Our target was IP17626p, a protein from Drosophila, and the sequence used here may be just one domain of it. The site was a mostly helical surface, rich in hydrophobic side chains, with polar residues and a few loops among them.

Here is the target: MAAGPSAGHLYLLYYRSQEDQVLEKSQDEGSSLYPDDLLLPCNKLAIIASIFGDIANNTKEILRQLRGILKLPGSAVDTIFYRSWKLQQFVVFAKELSERYEKEALVKMEVAGNIAHSTERSQLIGHTTLWEFPEHVDSYVHLGFLLLAEEVSLRQ

And here is the starting design, a 91-residue minibinder: GARRTIRSAREILAKFRAIADENGDDELRRQVDAYERVVDEAERSDDPVSRILFLLVAILFLIRLAQLINNSPYPDDAFEAFFSDLDDALR

Structure prediction before any mutation:
Amino acid sequence: MAAGPSAGHLYLLYYRSQEDQVLEKSQDEGSSLYPDDLLLPCNKLAIIASIFGDIANNTKEILRQLRGILKLPGSAVDTIFYRSWKLQQFVVFAKELSERYEKEALVKMEVAGNIAHSTERSQLIGHTTLWEFPEHVDSYVHLGFLLLAEEVSLRQ
Amino acid sequence: GARRTIRSAREILAKFRAIADENGDDELRRQVDAYERVVDEAERSDDPVSRILFLLVAILFLIRLAQLINNSPYPDDAFEAFFSDLDDALR
């Protein structure tokens, strides 16, 4: 984690721009930061932001199904399905994941909608920092994912 | 009950596949294919508990895919080993 790459949306756009030089060729019309040169990259940022929202919504629906199982008469509320977690622990994790990805999706949507309109370097740096260092999907969530992956391991 | 969740997962799949295709990203494409196999197993499952368990595993794939498109590294190979084992089991 210490050697993380640049912000995902800007890194993706920047990486494509550096390899293909497409943004520089599009600037032949004398505009370096104007909307037409940035329309395609900003659309890609919006798609990525919408994917984070879709992950949150998919996880939320899984959470609803888990809660539905808990409410069934004779439900296996105390059953250990894998190694040590009861169903409630999966519920808590799914809830946390859904909430964090929902918050991050909102941040990414704000960045995607505003980054092309940055008028000062500090605004651009602020947007790229928010994207590159996702506050709501941080090392705490990463640890939780590792614990879940170990919990549901298919190996003996 | 899980038909809406499976439909949502396939819509997310389509978005990741479009990104992989547009960028020529073979690693992302491989992970999208693995995720699709997990969703296929959930759809084929007749047992409601088994189906939800496959959907729980699908959460881990969604997380992995999201990290790949955000270019955030995962330093722990346990995640990779888990997905490799699951992919092998589903072949």

Every structure and outcome here was computed rather than measured, with changes in binding reflecting how a structure prediction model rated each variant's interface.

At the start, the binder's third helix laid a row of leucines and isoleucines against the target, flanked by its first and fourth helices. Each round edited the best design so far, which we will call the reference.

## Round 1: L55E/N70F

We began with L55E/N70F, which ranked far worse than the starting design. In helix 3, L55 had rested on target I62 and Q65, while N70 had touched target F52 and hydrogen-bonded to target K108. The variant could not be placed reliably, so we had no new contacts to read. A charge beside target I62 may have been costly, but either edit could have been responsible.

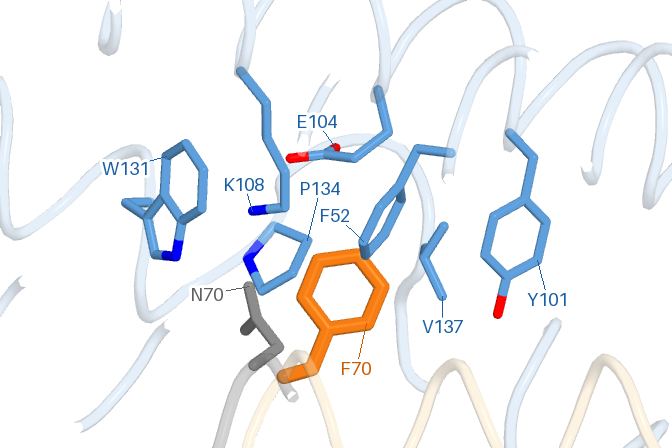
N70F, with the old side chain in gray, the new in orange, and target residues including F52, K108 and W131 in blue. Throughout, dashed lines are the polar contacts of just the one model drawn; the discussion ignores those that don't recur across predictions.

## Round 2: K15A/N70Q

K15A/N70Q was predicted to destabilize the complex. In helix 1, alanine gave up the lysine's salt bridge to target D54, hydrogen bond to target S50 and packing on target I51. Q70 only grazed target W131, and the binder shifted. Both edits removed polar contacts, so we could not separate their costs.

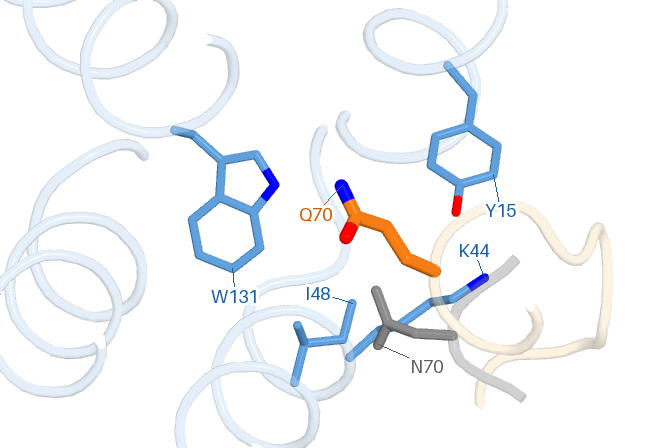
N70Q near target K44, I48 and W131, with the old binder overlaid on the new pose.

## Round 3: V49I/Q67N

Two helix 3 edits, V49I/Q67N, left the ranking about level. The larger I49 reached target I69 and F81, where valine had made no lasting contact, while position 67 stayed peripheral. Binder I52 lost target I69, however, so packing may simply have been redistributed. We kept the starting design.

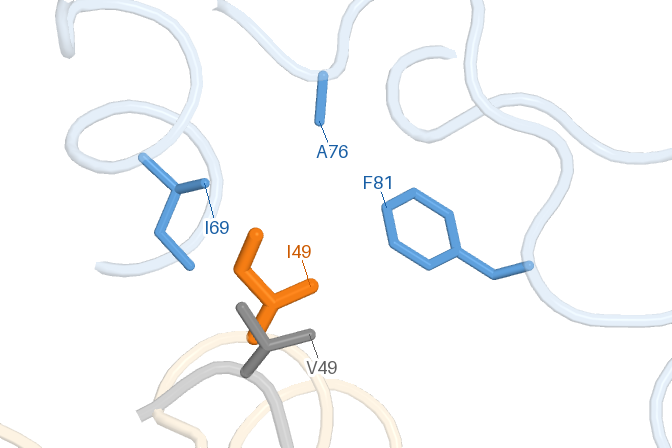
V49I beside target I69, A76 and F81.

## Round 4: L55H

On its own, L55H ranked worse. Histidine kept the leucine's contact with target I62 but lost target Q65, and the binder moved. A flat, polar ring probably fitted this spot less well than an aliphatic side chain.

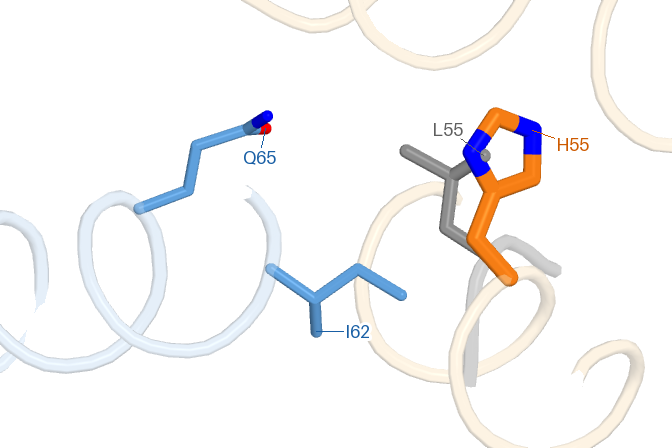
L55H with target I62 and Q65.

## Round 5: N70D

N70D was predicted to stabilize the complex and became the reference. The residue left target F52 and K108, and instead packed against target I48, hydrogen-bonded to target W131 and made a backbone-to-backbone hydrogen bond with target A7. Aspartate is about the size of asparagine, but both its side-chain oxygens accept hydrogen bonds, which plausibly suited the tryptophan's NH.

The whole binder also settled differently. Its V49 gained target I69, and its L53 gained target F81 and F90, although its E22 lost a salt bridge to target K44. Some of the benefit may therefore have arisen far from the edit.

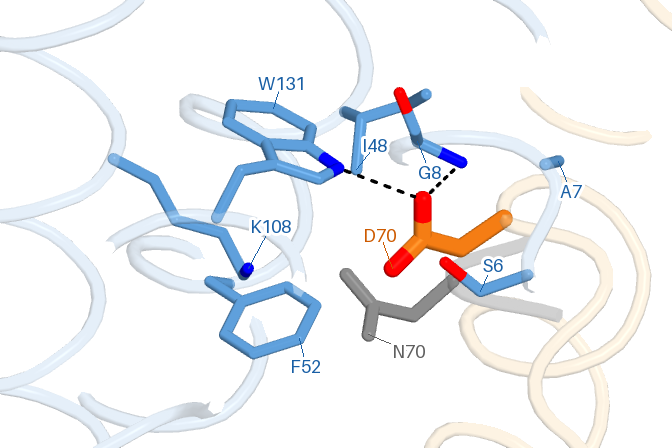
N70D among target A7, I48, F52, K108 and W131.

## Round 6: A2Y/D70M

Against this new reference, A2Y/D70M ranked much worse. At the start of helix 1, A2 had made a backbone hydrogen bond to target Q65, which tyrosine merely brushed. M70 lay against target F52, K108 and P134, without the aspartate's hydrogen bonds. The new packing apparently could not repay the polar losses at the two sites.

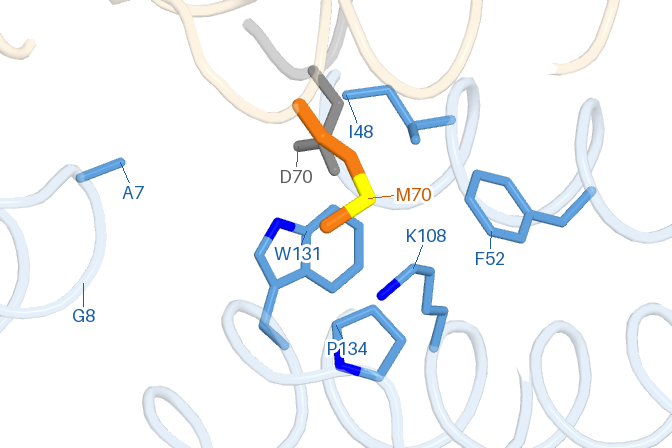
D70M with target A7, I48, F52, K108, W131 and P134.

## Round 7: L53F/Y74W

L53F/Y74W was predicted to destabilize the complex strongly. In helix 3, leucine had contacted target F81, Y82, L87 and F90, and phenylalanine kept only the first two. Binder loop residue 74 moved from target H142 to L45, and binder D70 lost its backbone bond to target A7. Either larger ring may have pushed the binder out of position.

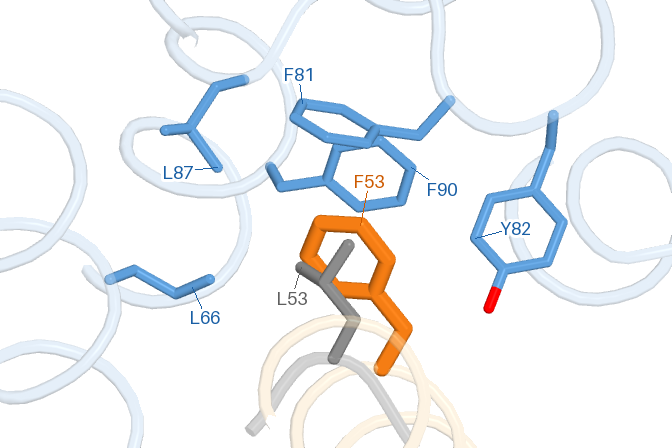
L53F among target L66, F81, Y82, L87 and F90.

## Round 8: D70Q

The single edit D70Q ranked far worse. Glutamine replaced the aspartate's contacts with a hydrogen bond to the backbone of target W131, and the binder shifted. This isolated position 70 and showed that polarity was not enough: the short reach, the charge, or both seemed to matter.

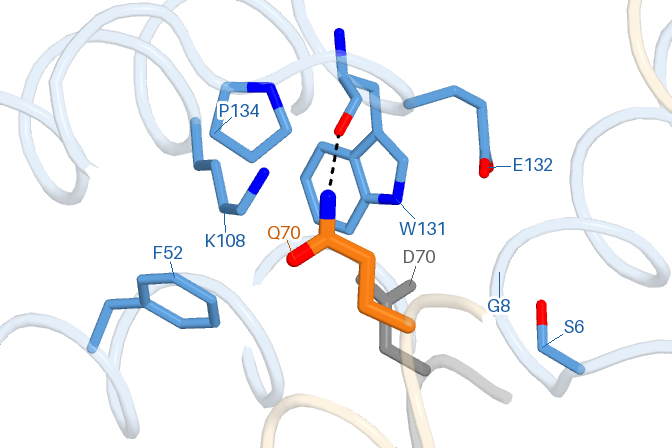
D70Q near target F52, K108, W131 and P134.

## Round 9: V49N/N71F

With V49N/N71F came a large predicted destabilization. Valine had touched target I69, F81 and L87, whereas the polar asparagine retained only F81. In the loop after helix 3, N71 had hydrogen-bonded to the backbone of target P5, and phenylalanine found no steady partner. Each edit plausibly put unsuitable chemistry in its surroundings.

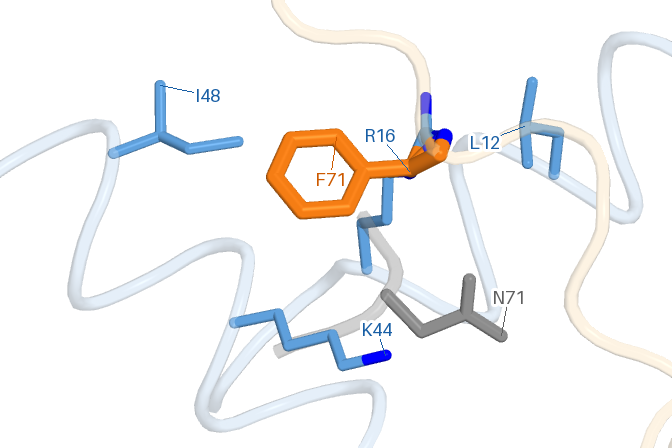
N71F with target L12, R16, K44 and I48, the old binder superimposed on the new pose.

## Round 10: L60Q

L60Q, in the middle of helix 3, ranked much worse. Leucine had packed against target F145 and L148; glutamine kept only F145, and the pose changed. The likely lesson was that an amide, which needs hydrogen-bond partners, sat poorly on this hydrophobic patch.

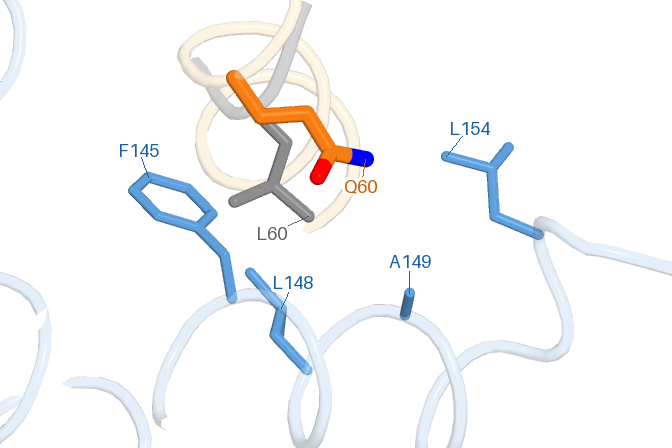
L60Q beside target F145, L148, A149 and L154.

## Round 11: I52F/D70Q

I52F/D70Q was predicted to destabilize the complex greatly. In helix 3, F52 added target I62 to the isoleucine's contacts with target Q65 and L66, but Q70 lost the aspartate's hydrogen bonds and only skimmed the surface. Since D70Q alone had already been very costly, we learned little about the phenylalanine.

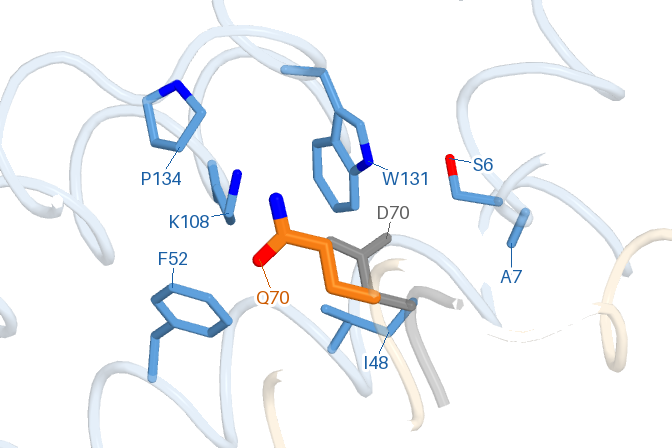
D70Q with target A7, I48, F52, K108 and W131.

## Round 12: A9M/I52L

A9M/I52L ranked better, and both edits joined N70D in the reference. In helix 1, A9 had lightly touched target N58, and methionine also brushed target I62. L52 kept the isoleucine's partners, target Q65 and L66. Elsewhere, binder L53 gained target L66 and binder F82 gained target S153, while binder R4 lost both a salt bridge to target E61 and a close approach to the like-charged target R64. Subtle repacking may have helped, but the contacts did not single out either edit.

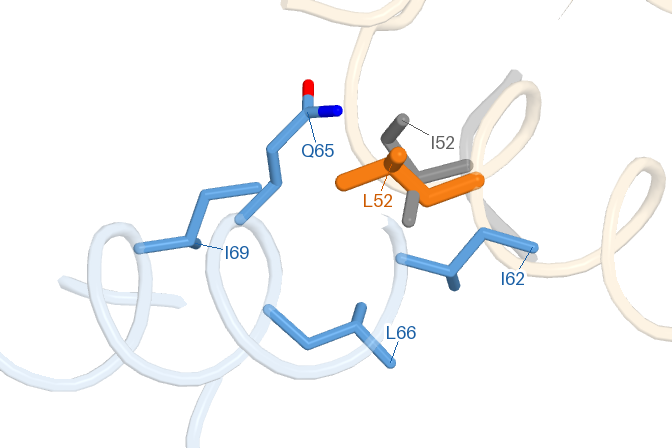
I52L among target I62, Q65, L66 and I69.

## Round 13: L52V/I59Q

Next, L52V/I59Q ranked worse than the updated reference. Valine still met target Q65 and L66, although binder L53 lost target L66. Further along helix 3, Q59 traded target N58 and I62 for L97. An amide against a leucine, or the reduced bulk at position 52, could have explained the decline.

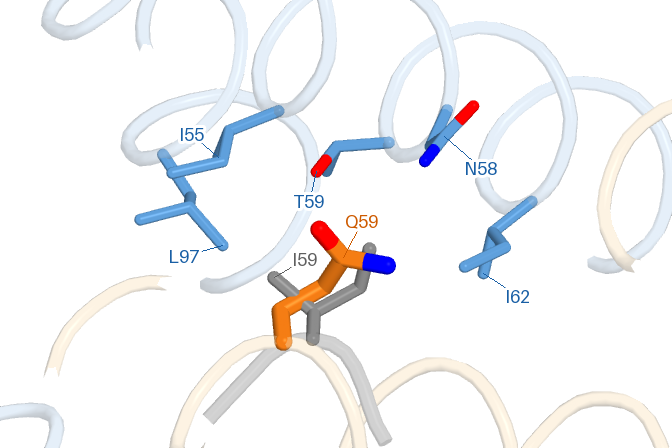
I59Q with target I55, N58, T59, I62 and L97.

## Round 14: K15R/A89D

K15R/A89D made little difference to predicted stability and was not kept. By now binder K15 had no persistent target contact, and neither did arginine. In helix 4, D89 lost only the alanine's faint touch on target L154. Both positions seemed too peripheral to matter much.

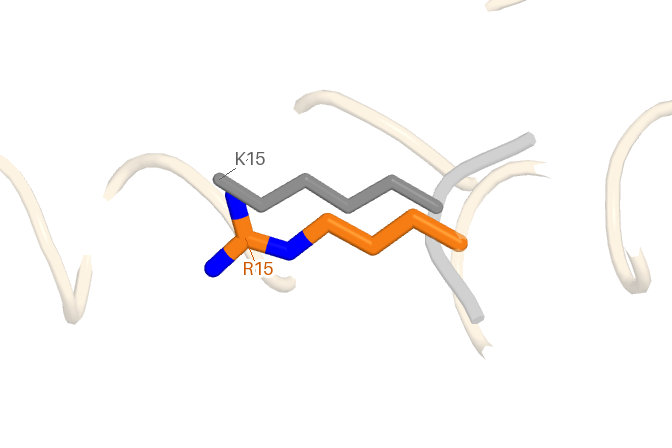
K15R, with no target residue near enough to be drawn.

## Round 15: L62A/F79V

L62A/F79V ranked about even with the reference, which stayed in place. In helix 3, A62 still contacted target I55, and in helix 4, V79 still contacted target F145 and L146. The smaller side chains kept the same partners, which may be why the trimming was tolerated.

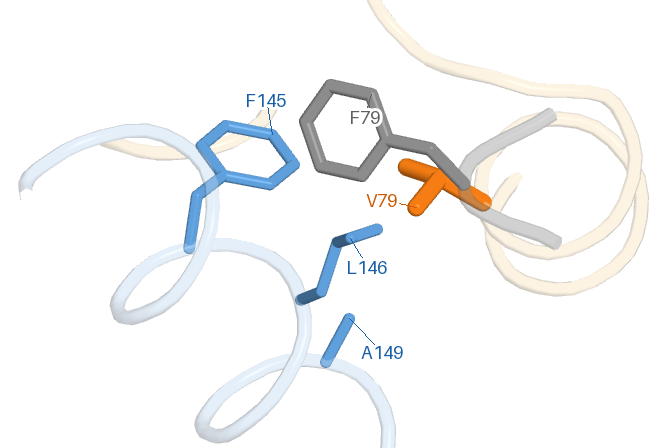
F79V beside target F145, L146 and A149.

## Round 16: E27D/L55M

After E27D/L55M, the ranking was essentially unchanged, and neither edit was carried forward. In helix 2, D27 lost a marginal contact with target M1. M55 rested on target I62 as leucine had, suggesting that a flexible hydrophobic chain could serve where histidine had done poorly.

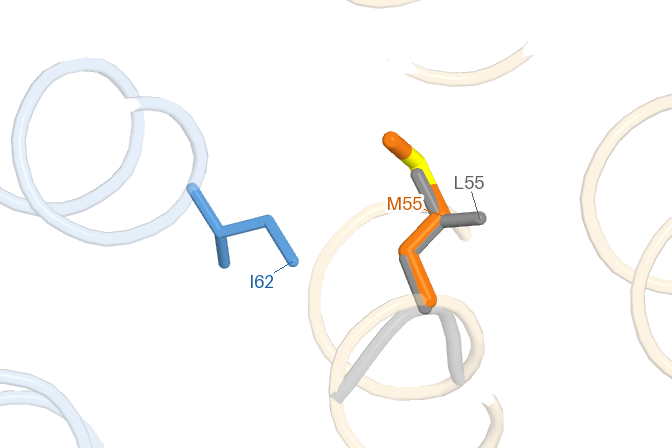
L55M next to target I62.

## What the target wanted

The best design was the reference from round 12, carrying A9M/I52L/N70D. It ranked far better than the start, and its interface was predicted with confidence.

Here is its sequence: GARRTIRSMREILAKFRAIADENGDDELRRQVDAYERVVDEAERSDDPVSRLLFLLVAILFLIRLAQLIDNSPYPDDAFEAFFSDLDDALR

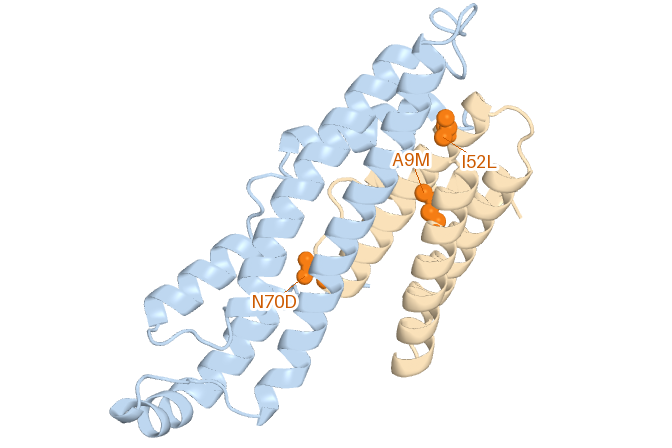
The whole final complex, with the target in pale blue, the binder in pale orange and the side chains of A9M/I52L/N70D as orange spheres.

The predictions favored an aliphatic face on binder helix 3. Its V49, L52 and L53 covered the patch around target L66, F81 and L87; its L55, L56 and I59 gathered around target I62; and its L60 and I63 met target F145. Helices 1 and 4 added flanking contacts, including a salt bridge from binder D85 to target R155, which was never tested. At position 70, the favored residue among those tried was aspartate, hydrogen-bonded to target A7 and W131.

There appeared to be room for methionine at binder position 55 and for smaller hydrophobic residues at 62 and 79. The clearest things to avoid, each tested alone, were histidine at 55, glutamine at 60 and glutamine in place of D70. Paired edits also cautioned against polar residues at 49 and 59, and against added aromatic bulk at 2, 53, 71 and 74. In short, the predictions favored moderately sized hydrophobic side chains along the central helix, with a short hydrogen-bond acceptor at its end.